Interviewer: The target is Drosophila EF-hand calcium-binding domain-containing protein 2, isoform X3, possibly just one domain of it: MEVGVTLNNELETQIAEAFCIFDTHGDKYIDTRNVGHVLRFLGCVPSEKEVQEVIKATESVSYSGESHLTKFVTHVSQLLMDRHYYPQNGTSLDRKAFRGL

The starting nanobody, numbered sequentially along its chain, is: QVQLQESGGGLVQTGGSLRLSCKASGRLSSIRAFAWSRQAPGKQREFVASIFSSSGSAYYSGSVKGRFTVSRDNAKETVYLQMNDLKPEDSAVYYCAAGRFLVALMRGGGPAYWGRGTQVTVSS

Here is the predicted structure of the unmutated complex.
């Protein structure tokens, strides 16, 4: 679906806004090499391991090397809302910026 | 372009309450969210609470959930943090932040405006 990705709250809307800045073709896909850039534009401070975990969770089954808007919004929203969002490996993302990241 | 002024800090006994205020002024058109963070001596600054300007949806760190409430007075461009059941661990300088993306305020990874902070001290 176009922006027929259902956006259930303002947080999801902001995640979609950030994603769409990197969706240069307007087809709701971005190169997975840009996933980290989207997260940093949004204001996250992810480690490379965390970026790869998001890539793995959001990569399209049909288009290898691309992440889809729907998967990205759903996954990142869940990470930010989950009480266990804290990184488990002790990186600057989990301790240096903020306690809850 | 945006100025934030915190007030309402002070000394309070364990179990007490305080209400912090953050008055925003300047060019607020790009501001979509506000947050409170705190920093105790020798510790990293940590996220406390955040709120979206338009929807009023609020998010809290686990350490304050159920005790603190963030709210906003649209007419006065002021954000509040009601702090109840205060504990010595809550002692810190509390900072107000504002910006476009709520996540940037929660995680500290993006552009944001910050106030100078107000001291909260909770005595045993």
């Amino acid at each position: 679906m176009e922006v027929g990705v259902t956006l259930n709250n303002e947080l999801e809307t902001q995640i979609a806004e950030a994603f769409c800045i990197f969706d240069t073709h307007g087809d709701k896909y971005i190169d997975t090499r840009n996933v980290g850039h989207v997260l940093r534009f949004l204001g996250c401070v992810p480690s490379e391991k965390e970026v790869q975990e998001v890539i793995k969770a959001t990569e399209s089954v049909s288009y290898s090397g691309e992440s889809h808007l729907t998967k990205f919004v759903t996954h990142v929203s869940q990470l930010l809302m989950d009480r266990h969002y804290y990184p488990q490996n002790g990186t600057s993302l989990d301790r240096k910026a903020f306690r809850g990241l | 372009q945006v100025q934030l002024q915190e007030s309402g800090g002070g000394l309070v006994q364990t179990g007490g309450s305080l209400r912090l205020s953050c008055k925003a002024s300047g060019r607020l058109s790009s501001i979509r969210a506000f947050a409170w963070s705190r920093q105790a001596p020798g510790k990293q600054r940590e996220f406390v609470a955040s709120i979206f300007s338009s929807s009023g949806s609020a998010y809290y760190s686990g350490s304050v959930k159920g005790r603190f409430t963030v709210s906003r007075d649209n007419a006065k461009e002021t954000v509040y943090l009601q702090m109840n059941d205060l504990k010595p661990e809550d002692s810190a300088v509390y900072y107000c932040a504002a910006g476009r993306f709520l996540v940037a305020l929660m995680r500290g990874g993006g552009p944001a405006y910050w106030g100078r902070g107000t001291q909260v001290t909770v005595s045993s």

Designer: However plausible they look, all the structures and binding effects here are computed, not measured.

Interviewer: The first round is Arg32→Tyr/Val103→Met/Gly108→Asp. In CDR3, Val103 packs against target Leu42, Cys44 and Leu80, while Gly108 and CDR1's Arg32 only graze the target. Is this expected to leave it bound more firmly?

Designer: No, far less firmly, by prediction. No reliable pose emerges, and the substitution responsible can't be identified.

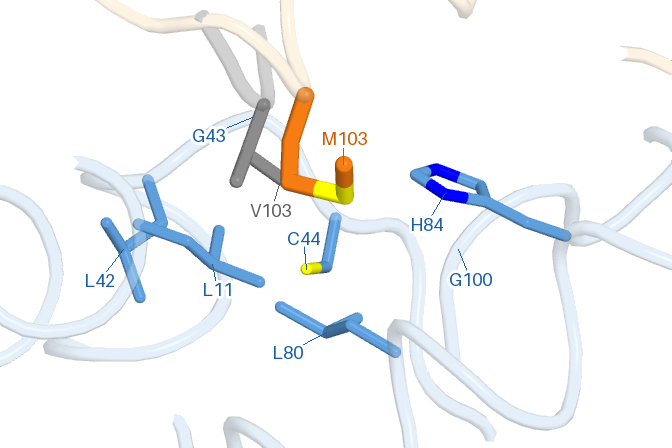
Val103→Met near target Leu42, Cys44 and Leu80, with the old side chain gray, the new one orange and target residues blue. Throughout, dashed lines are the polar contacts of just the one model drawn; only those that persist from model to model count as bonds in the text.

Interviewer: Is Arg32→Tyr/Phe52→Ile/Leu102→Arg worth synthesizing, going by its predicted affinity? Phe52, in CDR2, rests on target Glu10, Leu11 and Gln14, and Leu102's backbone hydrogen-bonds to that glutamine.

Designer: No, it is predicted to bind much worse, and it has no dependable pose. Losing the ring at 52 may matter, but that change isn't isolated.

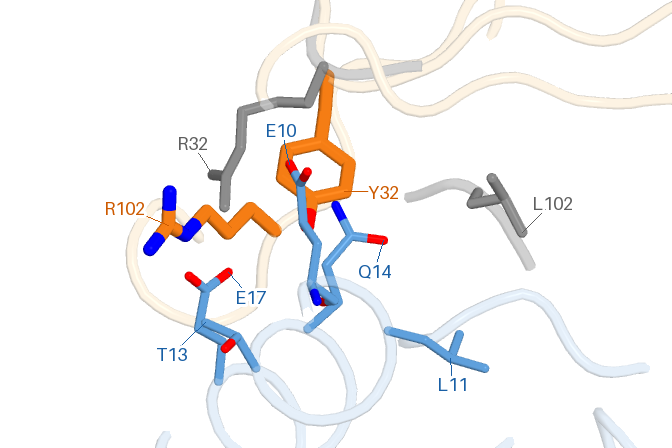
Arg32→Tyr and Leu102→Arg, overlaid on the earlier pose, near target Glu10, Gln14 and Glu17.

Interviewer: Is Leu102→Ile/Val103→Ile predicted to strengthen binding? These residues supply that backbone bond and the packing around target Leu42.

Designer: Yes, likely, and this becomes the parent sequence. The pose shifts, and Ile102 keeps the bond. Ile103 leaves target Cys44 but reaches Leu11 and Ile15 alongside Leu42 and Leu80. Its extra carbon may fill this hydrophobic patch better, though either substitution could contribute.

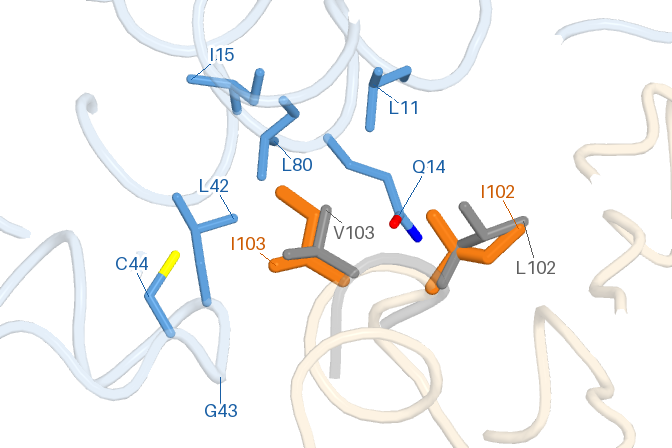
Leu102→Ile and Val103→Ile among target Leu11, Gln14, Ile15, Leu42 and Leu80.

Interviewer: How would Phe52→Tyr/Met106→Ile/Arg107→Asn change the interaction? Phe52 covers target Leu11 and its neighbors, and Met106 touches target Tyr85. Arg107 packs on target Cys44, Tyr85 and Leu101, hydrogen-bonding to Tyr85 and the backbone of Gly100 and Leu101.

Designer: It is predicted to weaken it greatly. In a shifted pose, Tyr52 loses target Leu11, Ile106 just brushes target Leu93, and Asn107 only bonds to the target's Gly43 backbone. Binder Tyr59 and Gly109 lose contacts too, so the combined loss may explain it.

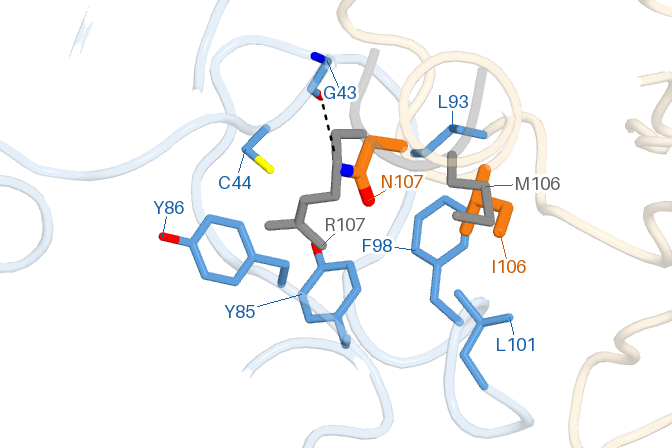
Arg107→Asn and Met106→Ile near target Gly43, Tyr85, Leu93 and Leu101.

Interviewer: Arg100 in CDR3 forms a salt bridge with target Glu17 and a backbone hydrogen bond to Gln14. I'm curious whether Arg100→His is expected to hold the target more firmly.

Designer: Yes, more firmly in the prediction, so it is carried forward. His100 keeps the backbone bond and both hydrogen-bonds to and packs against Glu17. As the pose adjusts, binder Phe101 reaches Glu17 too. A compact polar ring may fit here better than a long, flexible charged chain.

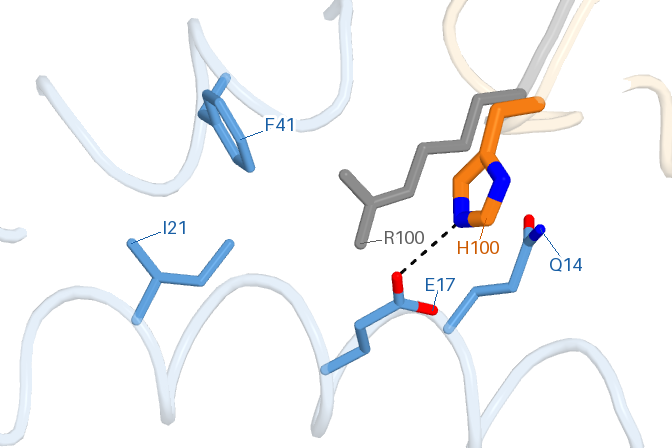
Arg100→His beside target Gln14 and Glu17.

Interviewer: Is Tyr59→Trp/Arg107→Asn/Gly109→Val worth making? Tyr59, in CDR2, lies against target Leu11, Tyr85 and Tyr86. Arg107 engages target Cys44, Tyr85 and Leu101, and Gly109 shares a backbone hydrogen bond with target Gly43.

Designer: Yes, likely worth it, and it is the new parent sequence. Trp59 makes only glancing contact, but Asn107 bonds to the target's Gly43 backbone and packs on Val45, while Val109 rests on Gly43. The pose moves: Ile103 trades target Leu42 for Gly43 and Cys44, and binder Ala104 loses its backbone bond to Leu42. A better fit along that target loop may explain the predicted gain. Asn107 also appears in an earlier variant modelled as much weaker, so it can't take the credit alone.

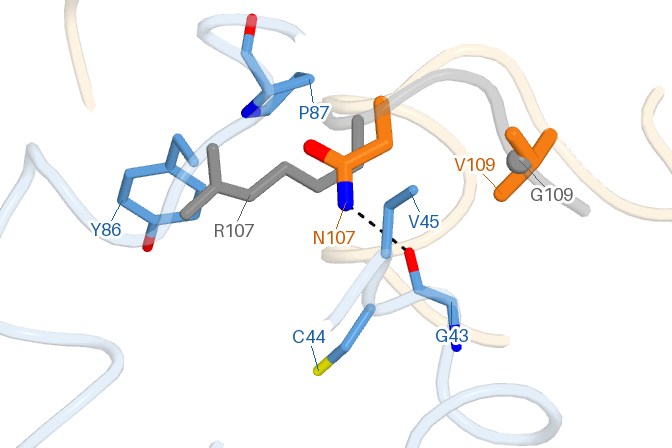
Arg107→Asn and Gly109→Val by target Gly43, Cys44 and Val45, with the old binder overlaid on the new pose.

Interviewer: Is Ser55→Arg/Val109→Gln expected to tighten binding? Ser55, in CDR2, hydrogen-bonds to target Glu10 through backbone and side chain, and Val109 sits on target Gly43.

Designer: No, the prediction is that it weakens it. Arg55 scarcely meets Glu10 despite the opposite charge. Gln109 packs on target Gly43 and Val45, while Asn107 loses Val45. Binder Ser54 picks up a bond to Glu10, but perhaps that can't replace Ser55's close grip.

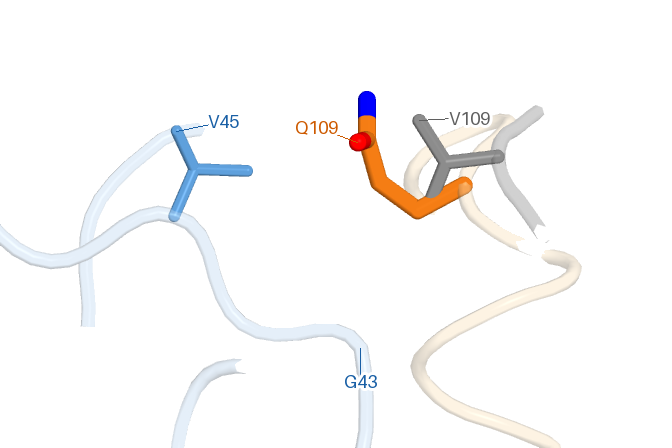
Val109→Gln beside target Gly43 and Val45, with the old binder overlaid on the new pose.

Interviewer: What would Ile102→Val/Ile103→Phe do? Ile102 makes the backbone bond to target Gln14, and Ile103 nestles among target Leu11, Gly43, Cys44 and Leu80.

Designer: It would weaken the predicted interaction sharply. Val102 keeps the bond, but Phe103 retains only Leu11 and Leu80 as the pose shifts. I suspect the ring is too bulky, although Val102 could share the blame.

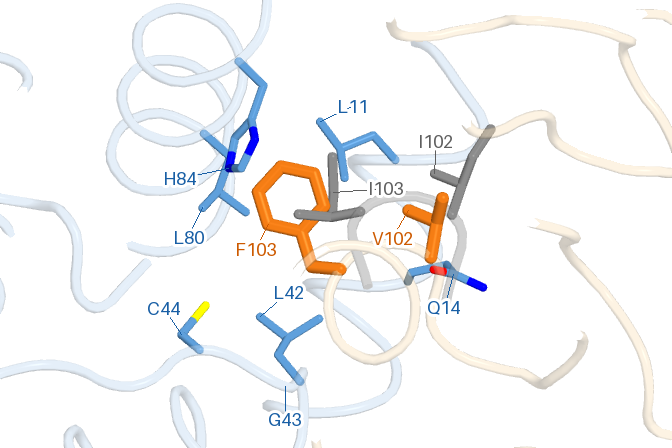
Ile102→Val and Ile103→Phe near target Leu11, Gln14, Cys44 and Leu80.

Interviewer: Does Ser54→Met/Phe101→Asn/Ile103→Pro give a firmer modelled hold than the parent sequence? Ser54 skims target Glu10, Phe101 packs on target Gln14, Ala18, Phe41 and Leu42, and Ile103 fills the adjoining patch.

Designer: No, a much looser one is expected, with no credible pose. Asparagine gives up a large nonpolar surface and proline constrains the backbone, so either might disrupt CDR3's fit.

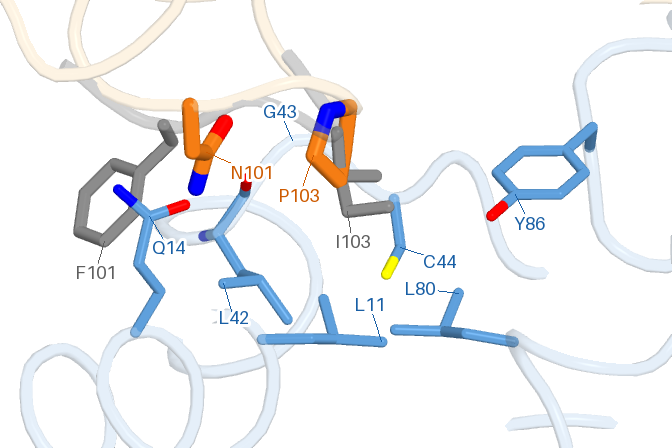
Ile103→Pro and Phe101→Asn, overlaid on the earlier pose, near target Leu11, Gln14, Leu42 and Leu80.

Interviewer: Would Phe52→Arg/Phe101→Ile/Ile103→Asn be worth synthesizing? All three pack on the target, around its Leu11, Phe41 and Leu80 respectively.

Designer: No, it is expected to bind far worse. Its placement is uncertain, but putting charged or polar groups against nonpolar surface is a plausible cost.

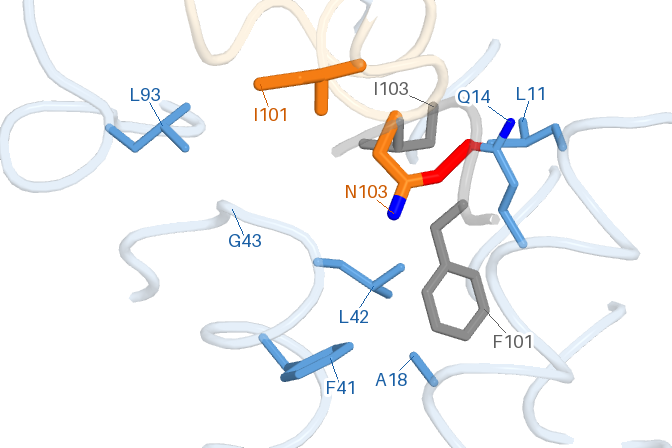
Ile103→Asn and Phe101→Ile near target Leu11, Ala18, Phe41 and Leu42.

Interviewer: Is Arg32→Phe/Phe52→Arg/Phe101→Tyr likely to help? Arg32 is at the fringe of target Glu10 and Gln14, while the phenylalanines both pack on that glutamine and nearby hydrophobic residues.

Designer: No, it greatly weakens computed binding, and no pose can be trusted. With Arg52 also present, this doesn't show whether 101 tolerates tyrosine.

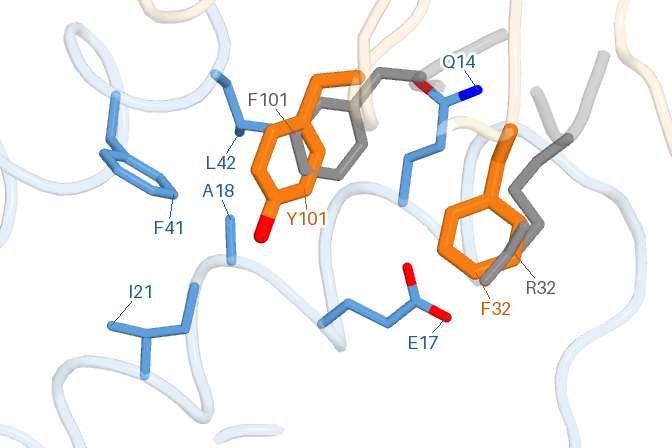
Phe101→Tyr and Arg32→Phe, with target Gln14, Ala18, Phe41 and Leu42.

Interviewer: How would Ile103→Tyr alone affect things, given the isoleucine's contacts with target Leu11, Gly43, Cys44 and Leu80?

Designer: Modelled binding falls steeply. Tyr103 keeps Cys44 and Leu80 and reaches target Tyr85, but loses Leu11 and Gly43. The binder shifts, gaining contacts with target Tyr85 and Tyr86 that evidently don't compensate. Like the phenylalanine variant, this suggests the site suits a compact branched chain better than a ring.

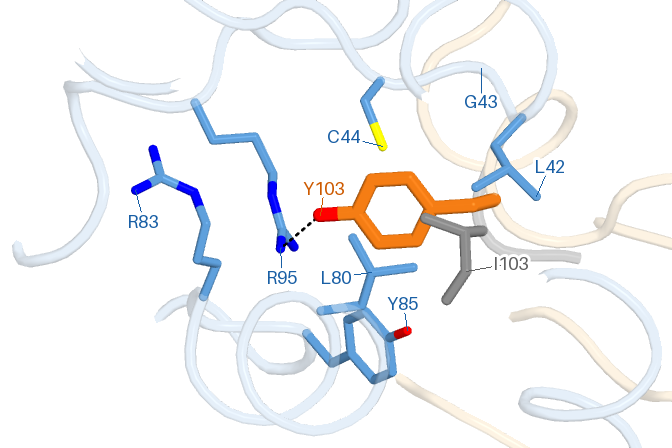
Ile103→Tyr near target Cys44, Leu80 and Tyr85.

Interviewer: I'd like your view on whether Phe101→Leu/Ile103→Leu/Val109→Trp is predicted to bind more firmly. Phe101 lies on target Phe41 and Leu42, and both Ile103 and Val109 touch target Gly43.

Designer: No, the prediction is far weaker, without a settled pose. All three stay hydrophobic, so shape and size presumably matter too.

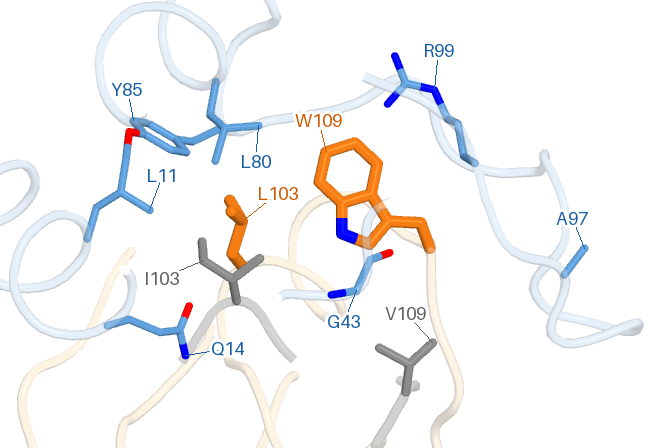
Ile103→Leu and Val109→Trp near target Leu11, Gly43 and Leu80.

Interviewer: Ala104 in CDR3 only lightly touches target Leu42 and Gly43. Is Ala104→Tyr worth making?

Designer: No, its predicted binding is much worse. Tyr104 hydrogen-bonds to the backbone of target Arg40 and Phe41 and packs on Phe41, Leu42 and Gly43. But the pose shifts, and binder Phe101, Ile103 and Asn107 lose target Ala18, Leu11 and Val45 respectively. The ring seems to win its contacts by displacing its neighbors.

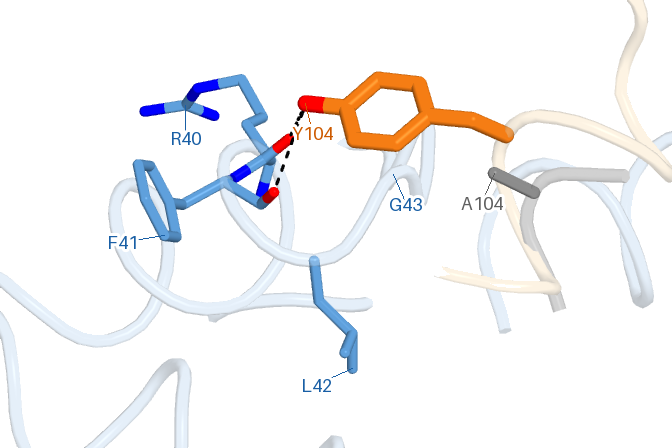
Ala104→Tyr beside target Arg40, Phe41, Leu42 and Gly43.

Interviewer: Is Phe52→Tyr by itself expected to strengthen binding? The ring currently packs on target Glu10, Leu11 and Gln14.

Designer: No, it is probably neutral, so Phe52 stays. Tyr52 keeps that packing and adds hydrogen bonds to Gln14 and the Leu11 backbone. They may only repay the cost of stripping water from the hydroxyl.

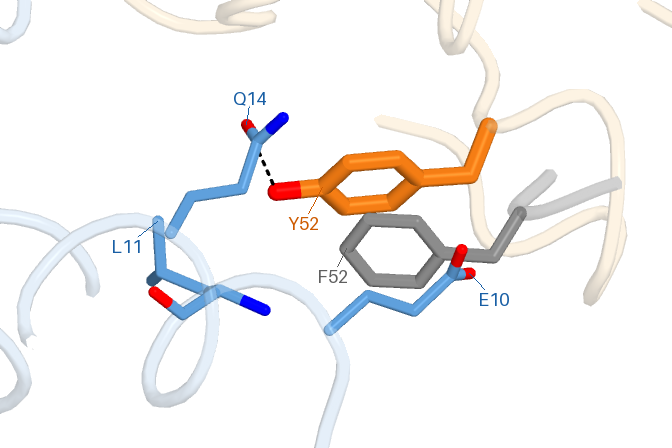
Phe52→Tyr against target Glu10, Leu11 and Gln14.

Interviewer: How would Ser55→Asn/Phe101→Pro/Ile103→Met change the interaction? Ser55 bonds to target Glu10, and the other two pack around target Phe41 and Cys44.

Designer: It is expected to weaken it severely, leaving no convincing pose. Proline removes both a ring suited to packing and a backbone NH, though its effect can't be separated from the others.

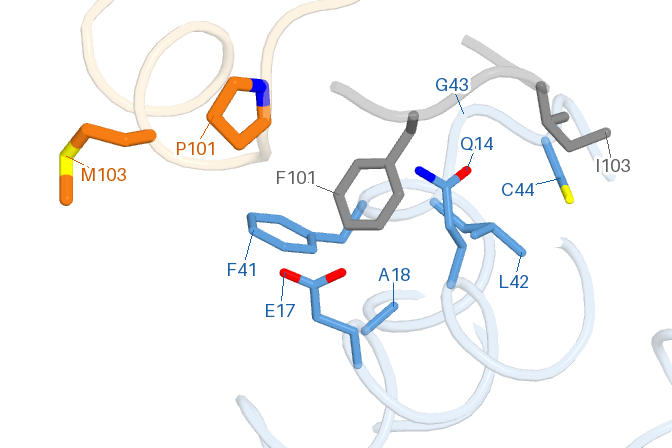
Ile103→Met and Phe101→Pro, overlaid on the earlier pose, near target Ala18, Phe41, Leu42 and Cys44.

Interviewer: Asn107 bonds to the target's Gly43 backbone and packs on Val45. Is Asn107→Trp predicted to leave the target bound more firmly?

Designer: No, far less firmly in the model. Trp107 gives up those contacts for target Cys44, Leu80, Tyr85 and Pro87, and binder Ala104 regains its backbone bond to target Leu42. Asparagine and the earlier arginine both hydrogen-bond to target backbone, so the ring's packing may be a poor exchange for that anchoring.

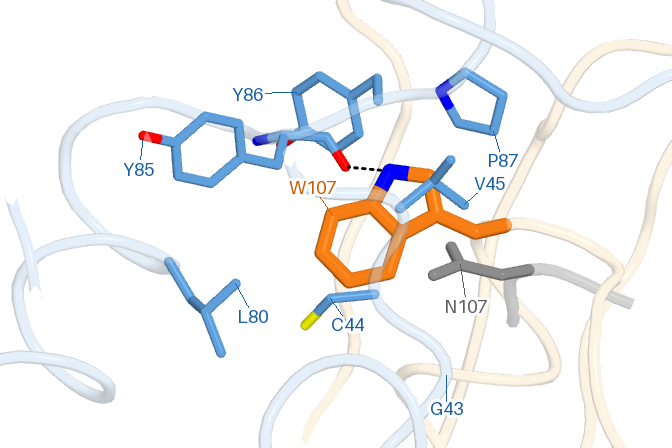
Asn107→Trp near target Gly43, Val45, Leu80, Tyr85 and Pro87.

Interviewer: Which design comes out best?

Designer: The one carrying Tyr59→Trp/Arg100→His/Leu102→Ile/Val103→Ile/Arg107→Asn/Gly109→Val. It has a confident modelled interface and is predicted to bind far better than the start: QVQLQESGGGLVQTGGSLRLSCKASGRLSSIRAFAWSRQAPGKQREFVASIFSSSGSAWYSGSVKGRFTVSRDNAKETVYLQMNDLKPEDSAVYYCAAGHFIIALMNGVGPAYWGRGTQVTVSS

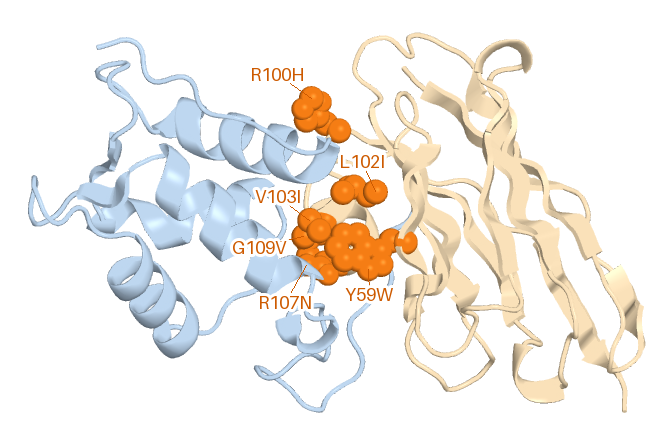
The final complex, with the target pale blue, the binder pale orange and side chains that differ from the start as orange spheres.

Interviewer: What does this target want from a binder?

Designer: The predictions favor a closely fitted CDR3. Phe101 covers target Ala18, Phe41 and Leu42, while a branched aliphatic residue, here Ile103, sits between target Leu11, Cys44 and Leu80. His100 meets target Glu17, and the backbones of binder positions 100 and 102 bond to target Gln14. Asn107 and Val109 follow the target loop around Gly43, though their benefit appears only together with Trp59. In CDR2, the predictions favor phenylalanine or tyrosine at 52 and a small hydrogen-bonding serine at 55 for target Glu10.

They disfavor large rings at binder positions 103, 104 and 107, even when those add contacts. Replacing Phe101 also looks risky, although it is never changed alone.